Mutating a minibinder against dihydrofolate reductase

The target was dihydrofolate reductase from Actinomycetes: MTVSLVWAQDLAGAIGKAGTIPWRVPEDMARFTSLTGTGTVIMGRKTWESLPTKFRPLPRRRNVVVTRNATFDAPGAEVVSGVREALDLVGGDASIMGGGQIYTSALDFATELRVTEIDVLVDGADAFAPEIDIDVWTVAARGDWETSKTGTRYRFVDYRRVSE

The starting minibinder was: QKFGKESEEEVEEIVEEFESRLLTFYLYFARVSDDDDNDSKEARKKNIELVAERVEELMEELAEQFDEEVIDALRDVMMEFMEELRKQQ

Co-folded model of the target and the binder:
């Protein structure tokens, strides 16, 4: 069973500023699309509610919504109370889409981190990735630094849990 | 109707894949937004415009791959998607 967390961060671990992504790297967006465009996706209630109603659920994917509201109605999705419950329900591979609270909750269950490193330092960042504890996580693959068509350098770094 | 690059069934598949990609573009930006105050509202507006920019770039790329009939169908979906995003503030 593979449980993947997918995010992009700057050199200091920043993922966002004032609710937005403070860089433009289309190659990262393409990777996100490739990693999350099929299979099972797990998202928080706020993320689900932010989708246009006419375009719910996400096509081609099993949609699972995490919320403590036991009576929450999400037509086309399966509703569970937490990340552990979501993973028990799915019983297979899943991608965690966020928001930010769900990433933190999912880290203990993740088997794989798909991280894009963005070669910038964002001034005034206010949202950060979880720290990657090197006693728990080891680099499984590290891509070379590439230059985006926007001029920003980036690379893909995949982590897996250290085998016991 | 059966002449050209794509059949009706193929067009339907292309449209569904396109819808999936539009939603994924939105989620790419929305995943860092987790605020329920005025900053969230401004962040949502900015994120929608970033989606619009990326979708326009995607339309330019797809115009090189598909004929006018397909591109017109995708444009209709794009316009509806963006309209619905803007309504959900």
């Amino acid at each position: 069973m593979t449980v993947s967390l997918v995010w992009a961060q700057d050199l200091a671990g920043a993922i966002g500023k004032a609710g937005t992504i403070p860089w433009r790297v289309p190659e990262d967006m393409a990777r996100f699309t490739s990693l999350t465009g099929t299979g099972t996706v797990i998202m928080g209630r706020k993320t689900w509610e932010s989708l246009p109603t006419k375009f719910r659920p996400l096509p081609r994917r099993r949609n699972v919504v995490v919320t403590r509201n036991a009576t929450f109605d999400a037509p086309g999705a399966e509703v569970v109370s937490g990340v552990r419950e979501a993973l028990d329900l799915v019983g297979g591979d899943a991608s965690i889409m966020g928001g930010g609270q769900i990433y933190t909750s999912a880290l203990d269950f993740a088997t794989e981190l798909r991280v894009t490193e963005i070669d910038v330092l964002v001034d005034g960042a206010d949202a950060f990735a979880p720290e990657i504890d090197i006693d728990v996580w080891t680099v499984a693959a590290r891509g070379d630094w590439e230059t985006s068509k926007t001029g920003t350098r980036y690379r893909f770094v995949d982590y897996r849990r250290v085998s016991e | 109707q059966k002449f050209g690059k794509e059949s009706e069934e193929e067009v339907e598949e292309i449209v569904e894949e396109f819808e999936s990609r539009l939603l994924t573009f939105y989620l790419y930006f929305a995943r860092v937004s987790d605020d329920d105050d005025n900053d969230s509202k401004e962040a949502r507006k900015k994120n929608i415009e970033l989606v619009a920019e990326r979708v326009e770039e995607l339309m330019e790329e797809l115009a090189e791959q598909f004929d006018e009939e397909v591109i017109d169908a995708l444009r209709d979906v794009m316009m509806e998607f963006m309209e619905e995003l803007r309504k959900q503030q």

All structures and effects on binding described here came from computation, not from experiment.

The first variant combined E19->P and L23->V in helix 1 with Q88->M in helix 3. In the starting design, the first parent, E19 and L23 lay against target F55, and Q88 hydrogen-bonded to target L51 and T53. Predicted binding was essentially unchanged. P19 and V23 still reached target F55, and M88 lay along target S50, L51 and P52, perhaps replacing hydrogen bonds with packing of similar worth.

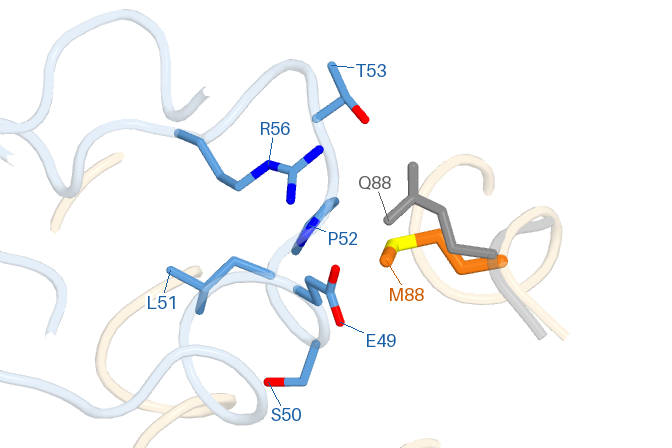
Q88->M near target S50 to T53, with the old side chain gray, the new one orange and target residues blue. Throughout, dashed lines are the polar contacts of just the one model drawn; the description keeps to bonds found in a majority of the models.

Next, Q88->M was joined by V32->P and S33->V, late in helix 1, where V32 had touched target I15, T20 and I21, and S33 target G19. The variant ranked lower. P32 kept a similar footprint, but V33 only grazed the target. A branched side chain may fit poorly beside this glycine-containing loop, though its effect was not isolated.

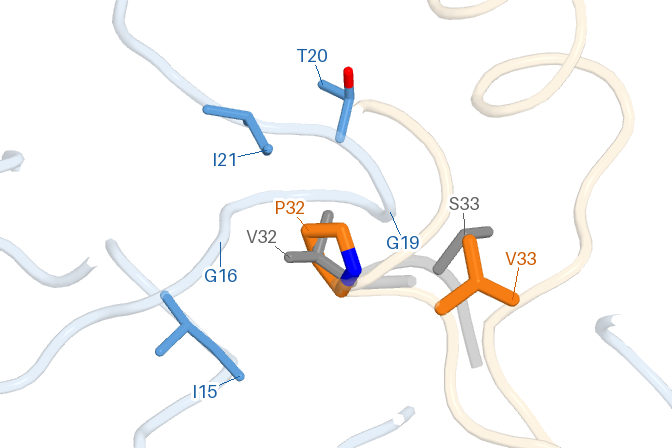
V32->P and S33->V beside target I15, G16, G19, T20 and I21.

E16->Q, L23->F and Y26->S all fell in helix 1. E16 had paired with target R60, L23 had met target F55, L58 and P59, and Y26 had covered target S50 and L51, hydrogen-bonding to the serine. Predicted binding was greatly reduced. F23 kept the leucine's partners, while Q16 and S26 nearly lost theirs, suggesting a cost for removing the charge and the ring.

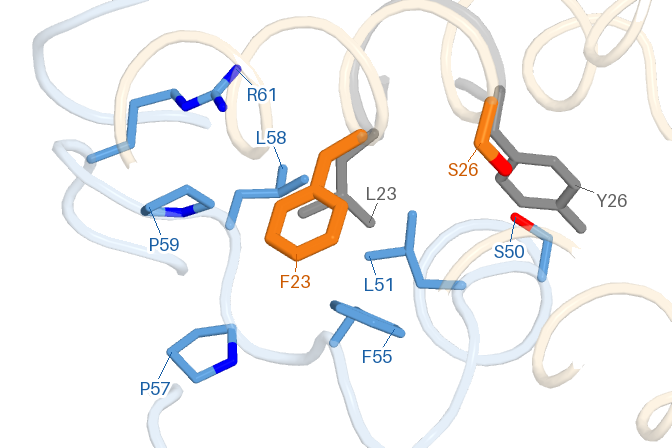
L23->F and Y26->S with target S50, L51, F55, L58 and P59.

T24->E, E53->L and E84->D changed one residue per helix. T24 had contacted target F32, T33 and R61, E53 had brushed target R24, and E84 had formed a salt bridge with target K54. This scored below the parent. E24 paired with target R61 but left F32, the shorter D84 lost target K54, and the salt bridges to target R60 disappeared. The new ion pairs apparently did not compensate.

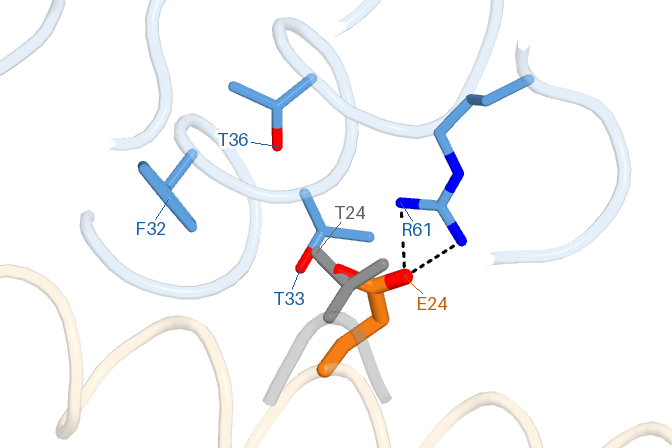
T24->E among target F32, T33, T36 and R61.

Another variant carried L23->Q, R31->Q and V32->P. L23 and V32 had made nonpolar contacts, while R31 had bonded to the backbone of target V6 and paired with target D28. It ranked higher and became the parent. Q23 stayed against target F55 and L58 while hydrogen-bonding to the F55 backbone, Q31 bonded to target Y103, and P32 nestled against target G16 and G19 to I21. Neutral amides may suit sites that mix hydrophobic and polar groups, but no single mutation could be credited.

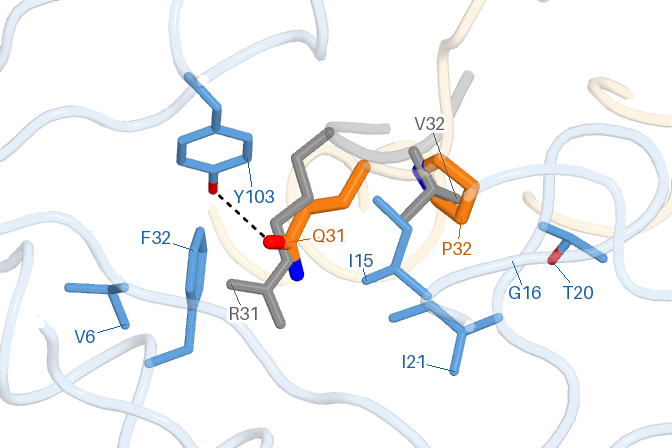
R31->Q and V32->P with target V6, G16, I21, F32 and Y103.

On this parent came Q23->D, D34->W and E53->L. Q23 had held the target F55 backbone, D34 had no stable partner, and E53 had paired with target R24. The variant was predicted to bind much more weakly. Although W34 reached target T47, S50 and M97, D23 turned to target P59 and R61. A short carboxylate was probably a poor match for the hydrophobic patch that glutamine had covered.

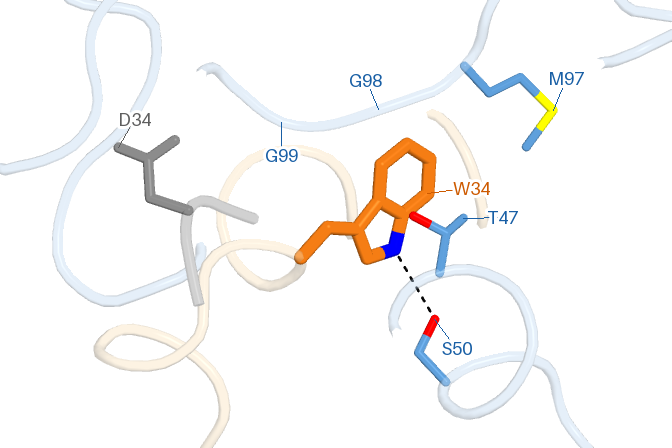
D34->W near target T47, S50 and M97, with the old binder superposed on the new pose.

Q23->Y, Q31->M and the loop mutation D36->K replaced residues that had hydrogen-bonded to target F55, Y103 and K46, respectively. Predicted binding was reduced. Y23 and M31 found nonpolar contacts, and K36 only skimmed the like-charged target K46. Those hydrogen bonds were all lost, which may explain the decline.

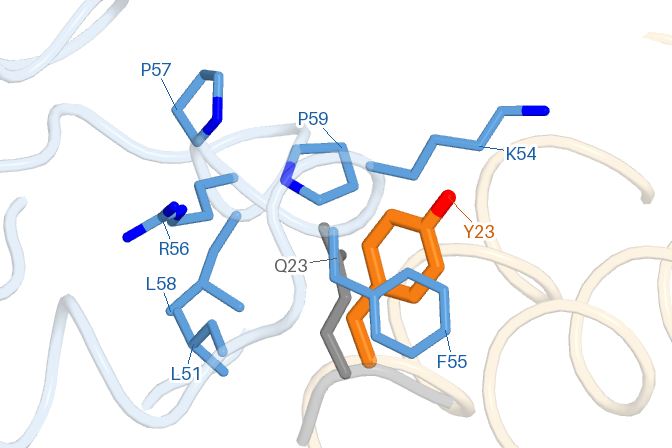
Q23->Y against target L51, F55, L58 and P59.

Q31->R restored the original arginine, alongside R54->M and E84->D. Q31 had bonded to target Y103, R54 had leaned on target M29, and E84 had paired with target K54. The result ranked below the parent. R31 and M54 kept those partners, whereas D84 retained only target P52, again suggesting that aspartate was too short for the salt bridge.

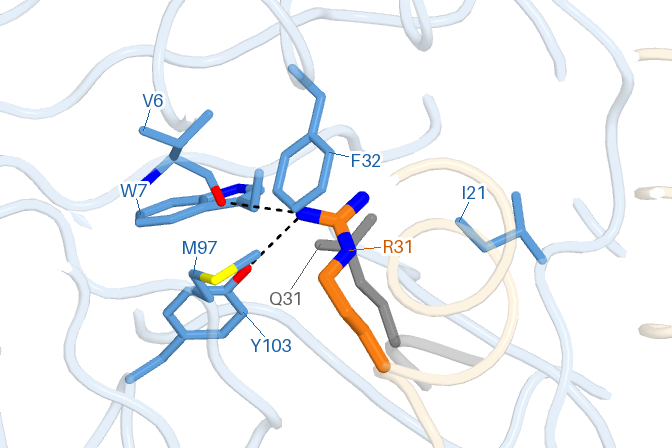
Q31->R among target V6, F32 and Y103.

E13->D, S20->I and E80->G followed. E13 had brushed target R60, S20 had hydrogen-bonded to target R61, and E80 in helix 3 had engaged target K54 and F55. The variant scored far below the parent. D13 gained a salt bridge to target R60, but I20 lost the hydrogen bond and G80 nearly all contact. Glycine may also have loosened the helix.

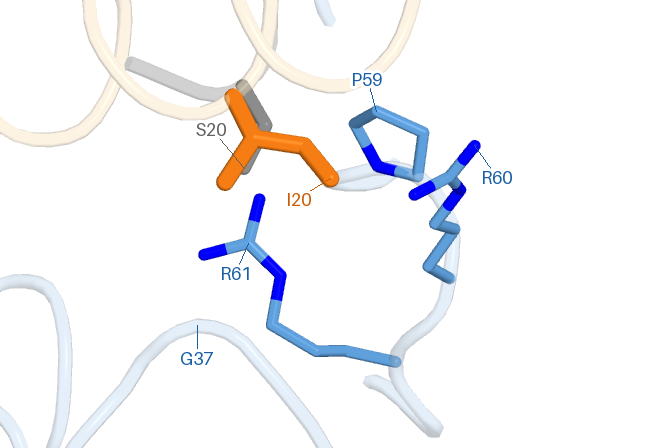
S20->I beside target P59, R60 and R61.

T24->L and D34->N were then combined with Q88->M. T24 had touched target F32 and T33, D34 lacked a lasting contact, and Q88 had bonded to the backbone of target E49 and L51. Predicted binding improved, and this became the parent. L24 extended to target T36 and L58, N34 met target K46 and T47 and hydrogen-bonded to S50, and M88 covered target S50 to P52. Fuller hydrophobic packing and the new polar contact plausibly helped, though their shares could not be separated.

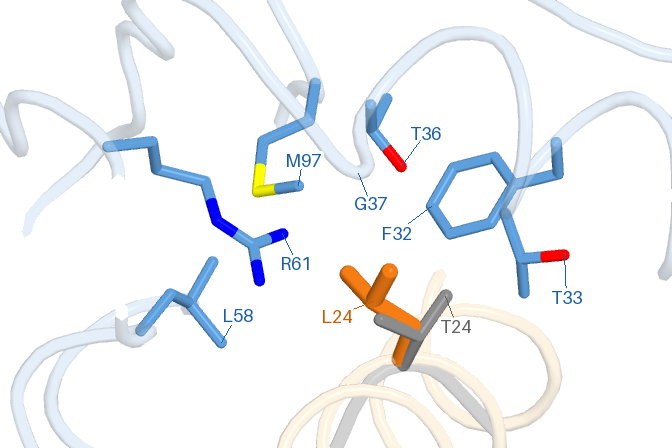
T24->L among target F32, T33, T36 and L58.

L27->A, L50->A and R54->K came next. L27, in helix 1, had sat among target T47, L51, L58 and M97, while L50 and R54, in helix 2, had touched target R24 and M29. The variant ranked far lower. Binder K54 kept its contact, but both alanines scarcely reached the target. Emptying the hydrophobic pocket around position 27 seemed the likeliest cause.

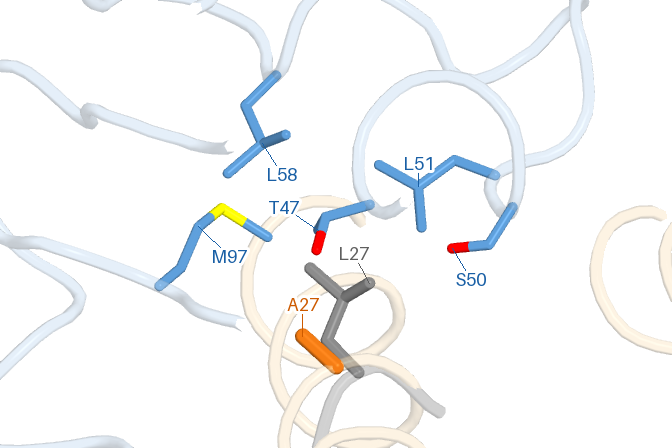
L27->A with target T47, L51, L58 and M97.

F29->E, N38->K and E84->P altered a ring resting on target M29, a loop residue at the interface's edge, and a partner of target K54. Predicted binding fell sharply. The binder could not be placed reliably, so there were no new contacts to interpret. A charge beside methionine and a proline within helix 3 were both plausible liabilities.

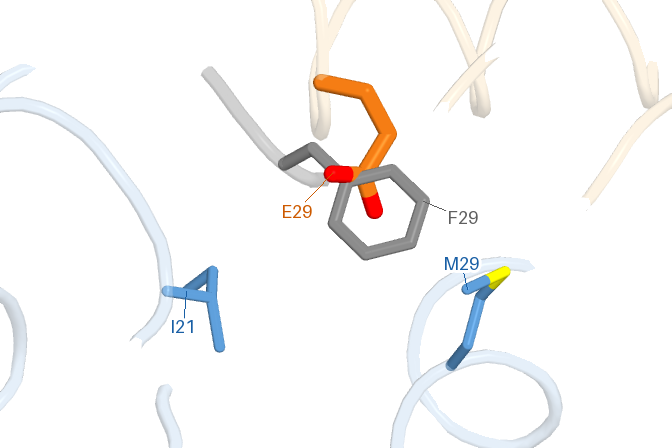
F29->E near target I21 and M29, with the variant superposed on the parent's pose.

D35->N was tried with E84->M and L85->Y. D35 had bonded to the target G100 backbone, E84 had paired with target K54, and L85 had rested on target P52. This scored far below the parent. N35 disengaged, M84 kept its packing without the salt bridge, and Y85 made only glancing contact. The lost charge at 84 may have mattered, as may the larger side chain beside it.

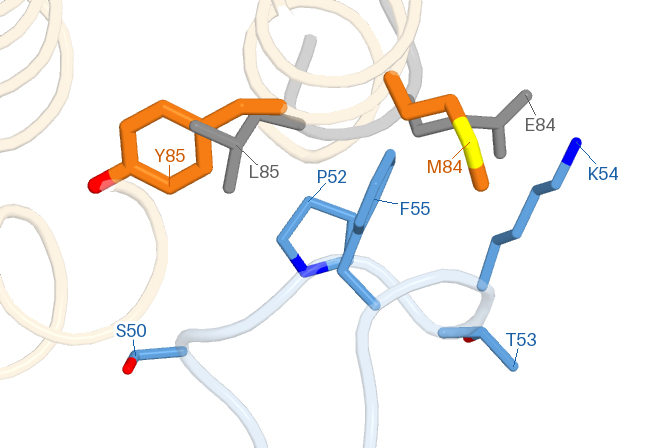
E84->M and L85->Y near target P52, K54 and F55.

F29->V, D36->F and L50->P replaced residues that had touched target M29, K46 (faintly) and R24, respectively. The variant ranked about level with the parent. V29 and P50 made little contact, while F36 settled against target I15, G100, A127 and F128, possibly offsetting those losses.

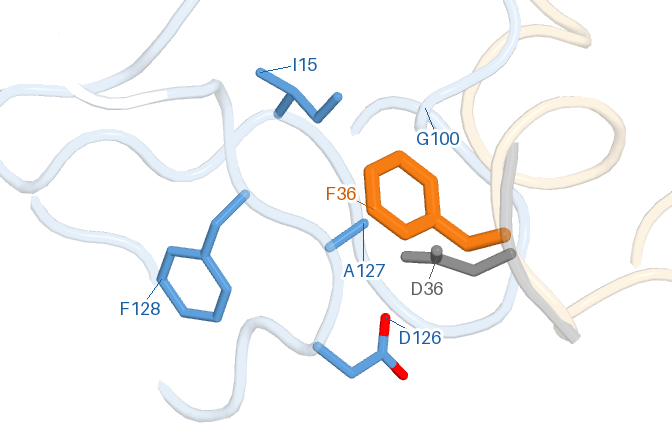
D36->F among target I15, G100, A127 and F128.

S20->T, Q23->S and D35->E changed residues hydrogen-bonded to target R61, the F55 and P57 backbone, and the G100 backbone, respectively. Predicted binding hardly moved. T20 preserved its bond, but S23 and E35 merely lay against target L51 and G99. The contacts did not explain why these losses were tolerated.

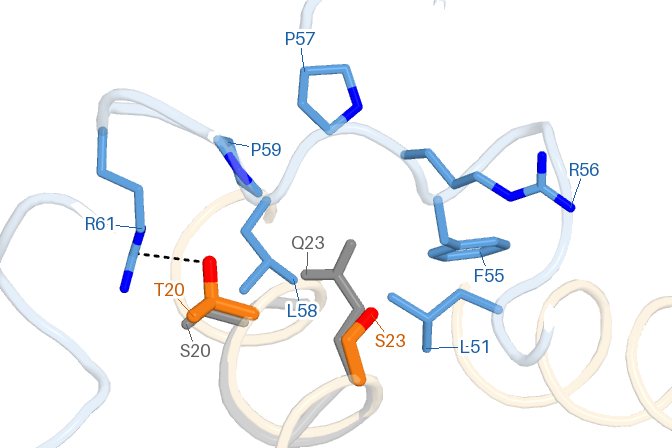
Q23->S and S20->T with target L51, F55, P57, P59 and R61.

In E19->T, S20->A and N34->D, the old residues had touched target F55, bonded to target R61 and bonded to target S50, respectively. The variant scored about the same as the parent. T19 still met target F55, A20 kept only target P59, and D34 hovered near target G100 and Q101. Neither hydrogen bond appeared essential, perhaps because new backbone bonds formed to target G19 and I21.

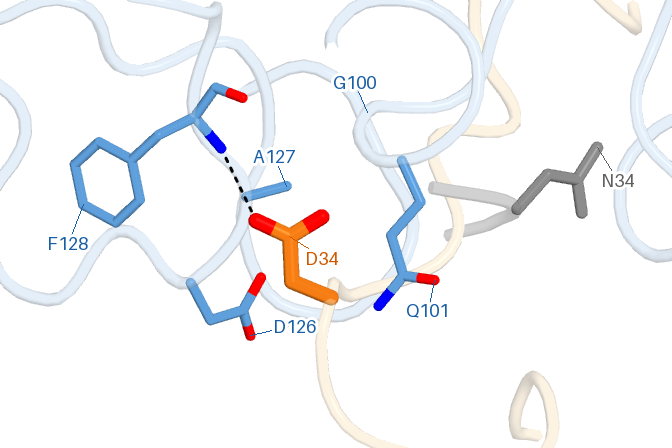
N34->D near target G100 and Q101, with the old binder superposed on the new pose.

E19->L, P32->S and D35->Q altered contacts with target F55, the stretch from G16 to I21, and G99 and G100. Predicted binding was effectively unchanged. L19 stayed on target F55, S32 kept target G19 and T20, and Q35 touched target G100, so partial contact seemed sufficient here.

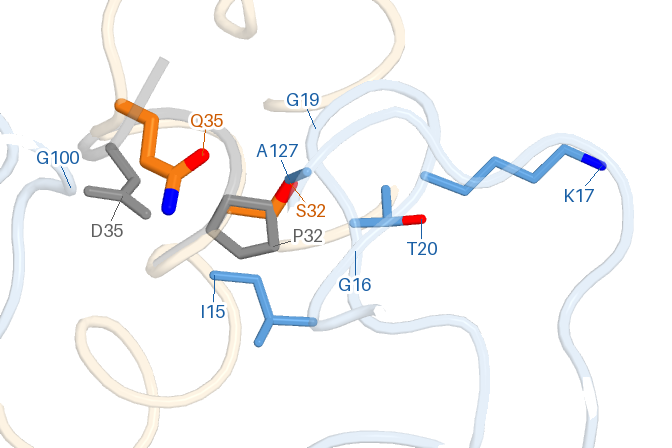
P32->S and D35->Q beside target G16, G19, T20 and G100.

L24->N came with N38->D and F81->L. L24 had spanned target F32, T33, T36 and L58, N38 had been peripheral, and F81 had covered target L51, P52 and F55. The variant was predicted to bind far more weakly. The binder shifted, with N24 bonding to target R61, D38 free and L81 against target K54 and F55. As with glutamate earlier, a polar residue at 24 abandoned target F32, probably contributing to the loss.

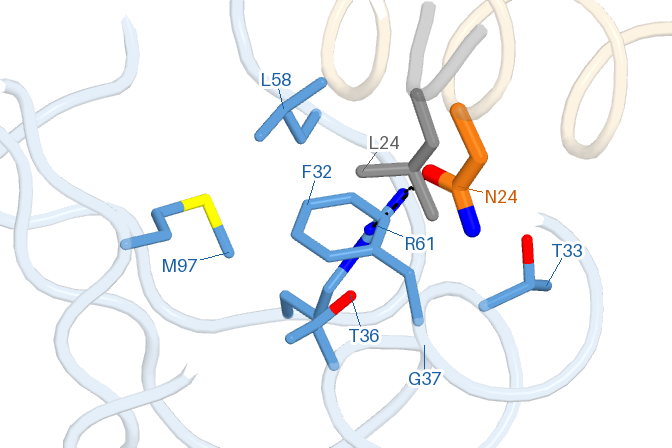
L24->N among target F32, T33, T36, L58 and R61.

The best design overall carried L23->Q, T24->L, R31->Q, V32->P, D34->N and Q88->M. It ranked above the start, with a confidently predicted interface, and its sequence was: QKFGKESEEEVEEIVEEFESRLQLFYLYFAQPSNDDDNDSKEARKKNIELVAERVEELMEELAEQFDEEVIDALRDVMMEFMEELRKMQ

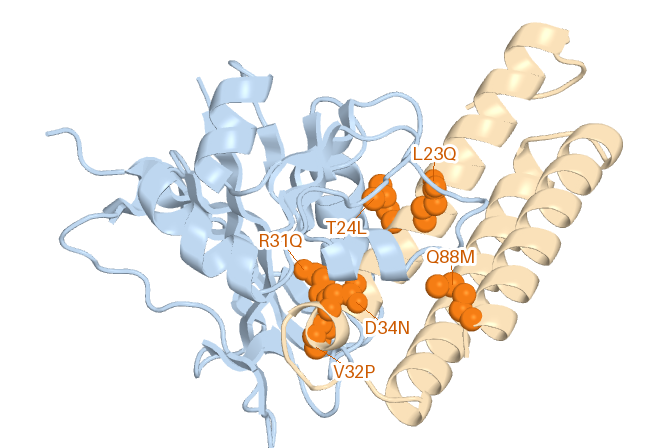
The final complex, with the target pale blue, the binder pale orange and side chains that differ from the start as orange spheres.

The predictions favored a hydrophobic center on helix 1, with L24 and L27 against target F32, L51, L58 and M97. Beside them, binder Y26 covered target S50, and Y28, never mutated, hydrogen-bonded to target D28. Neutral amides at binder positions 23, 31 and 34 accompanied the gains, although 23 and 34 accepted some alternatives, as did 19, 20, 32 and 35. On helix 3, the favored arrangement was E80 and E84 paired with target K54, and F81, L85 and M88 around target P52.

The predictions disfavored variants with polar residues at binder position 24, small ones at 26, 27 or 80, aspartate or aromatics at 23, or any tested replacement of E84. Because mutations always came in groups, each of these preferences remained an inference.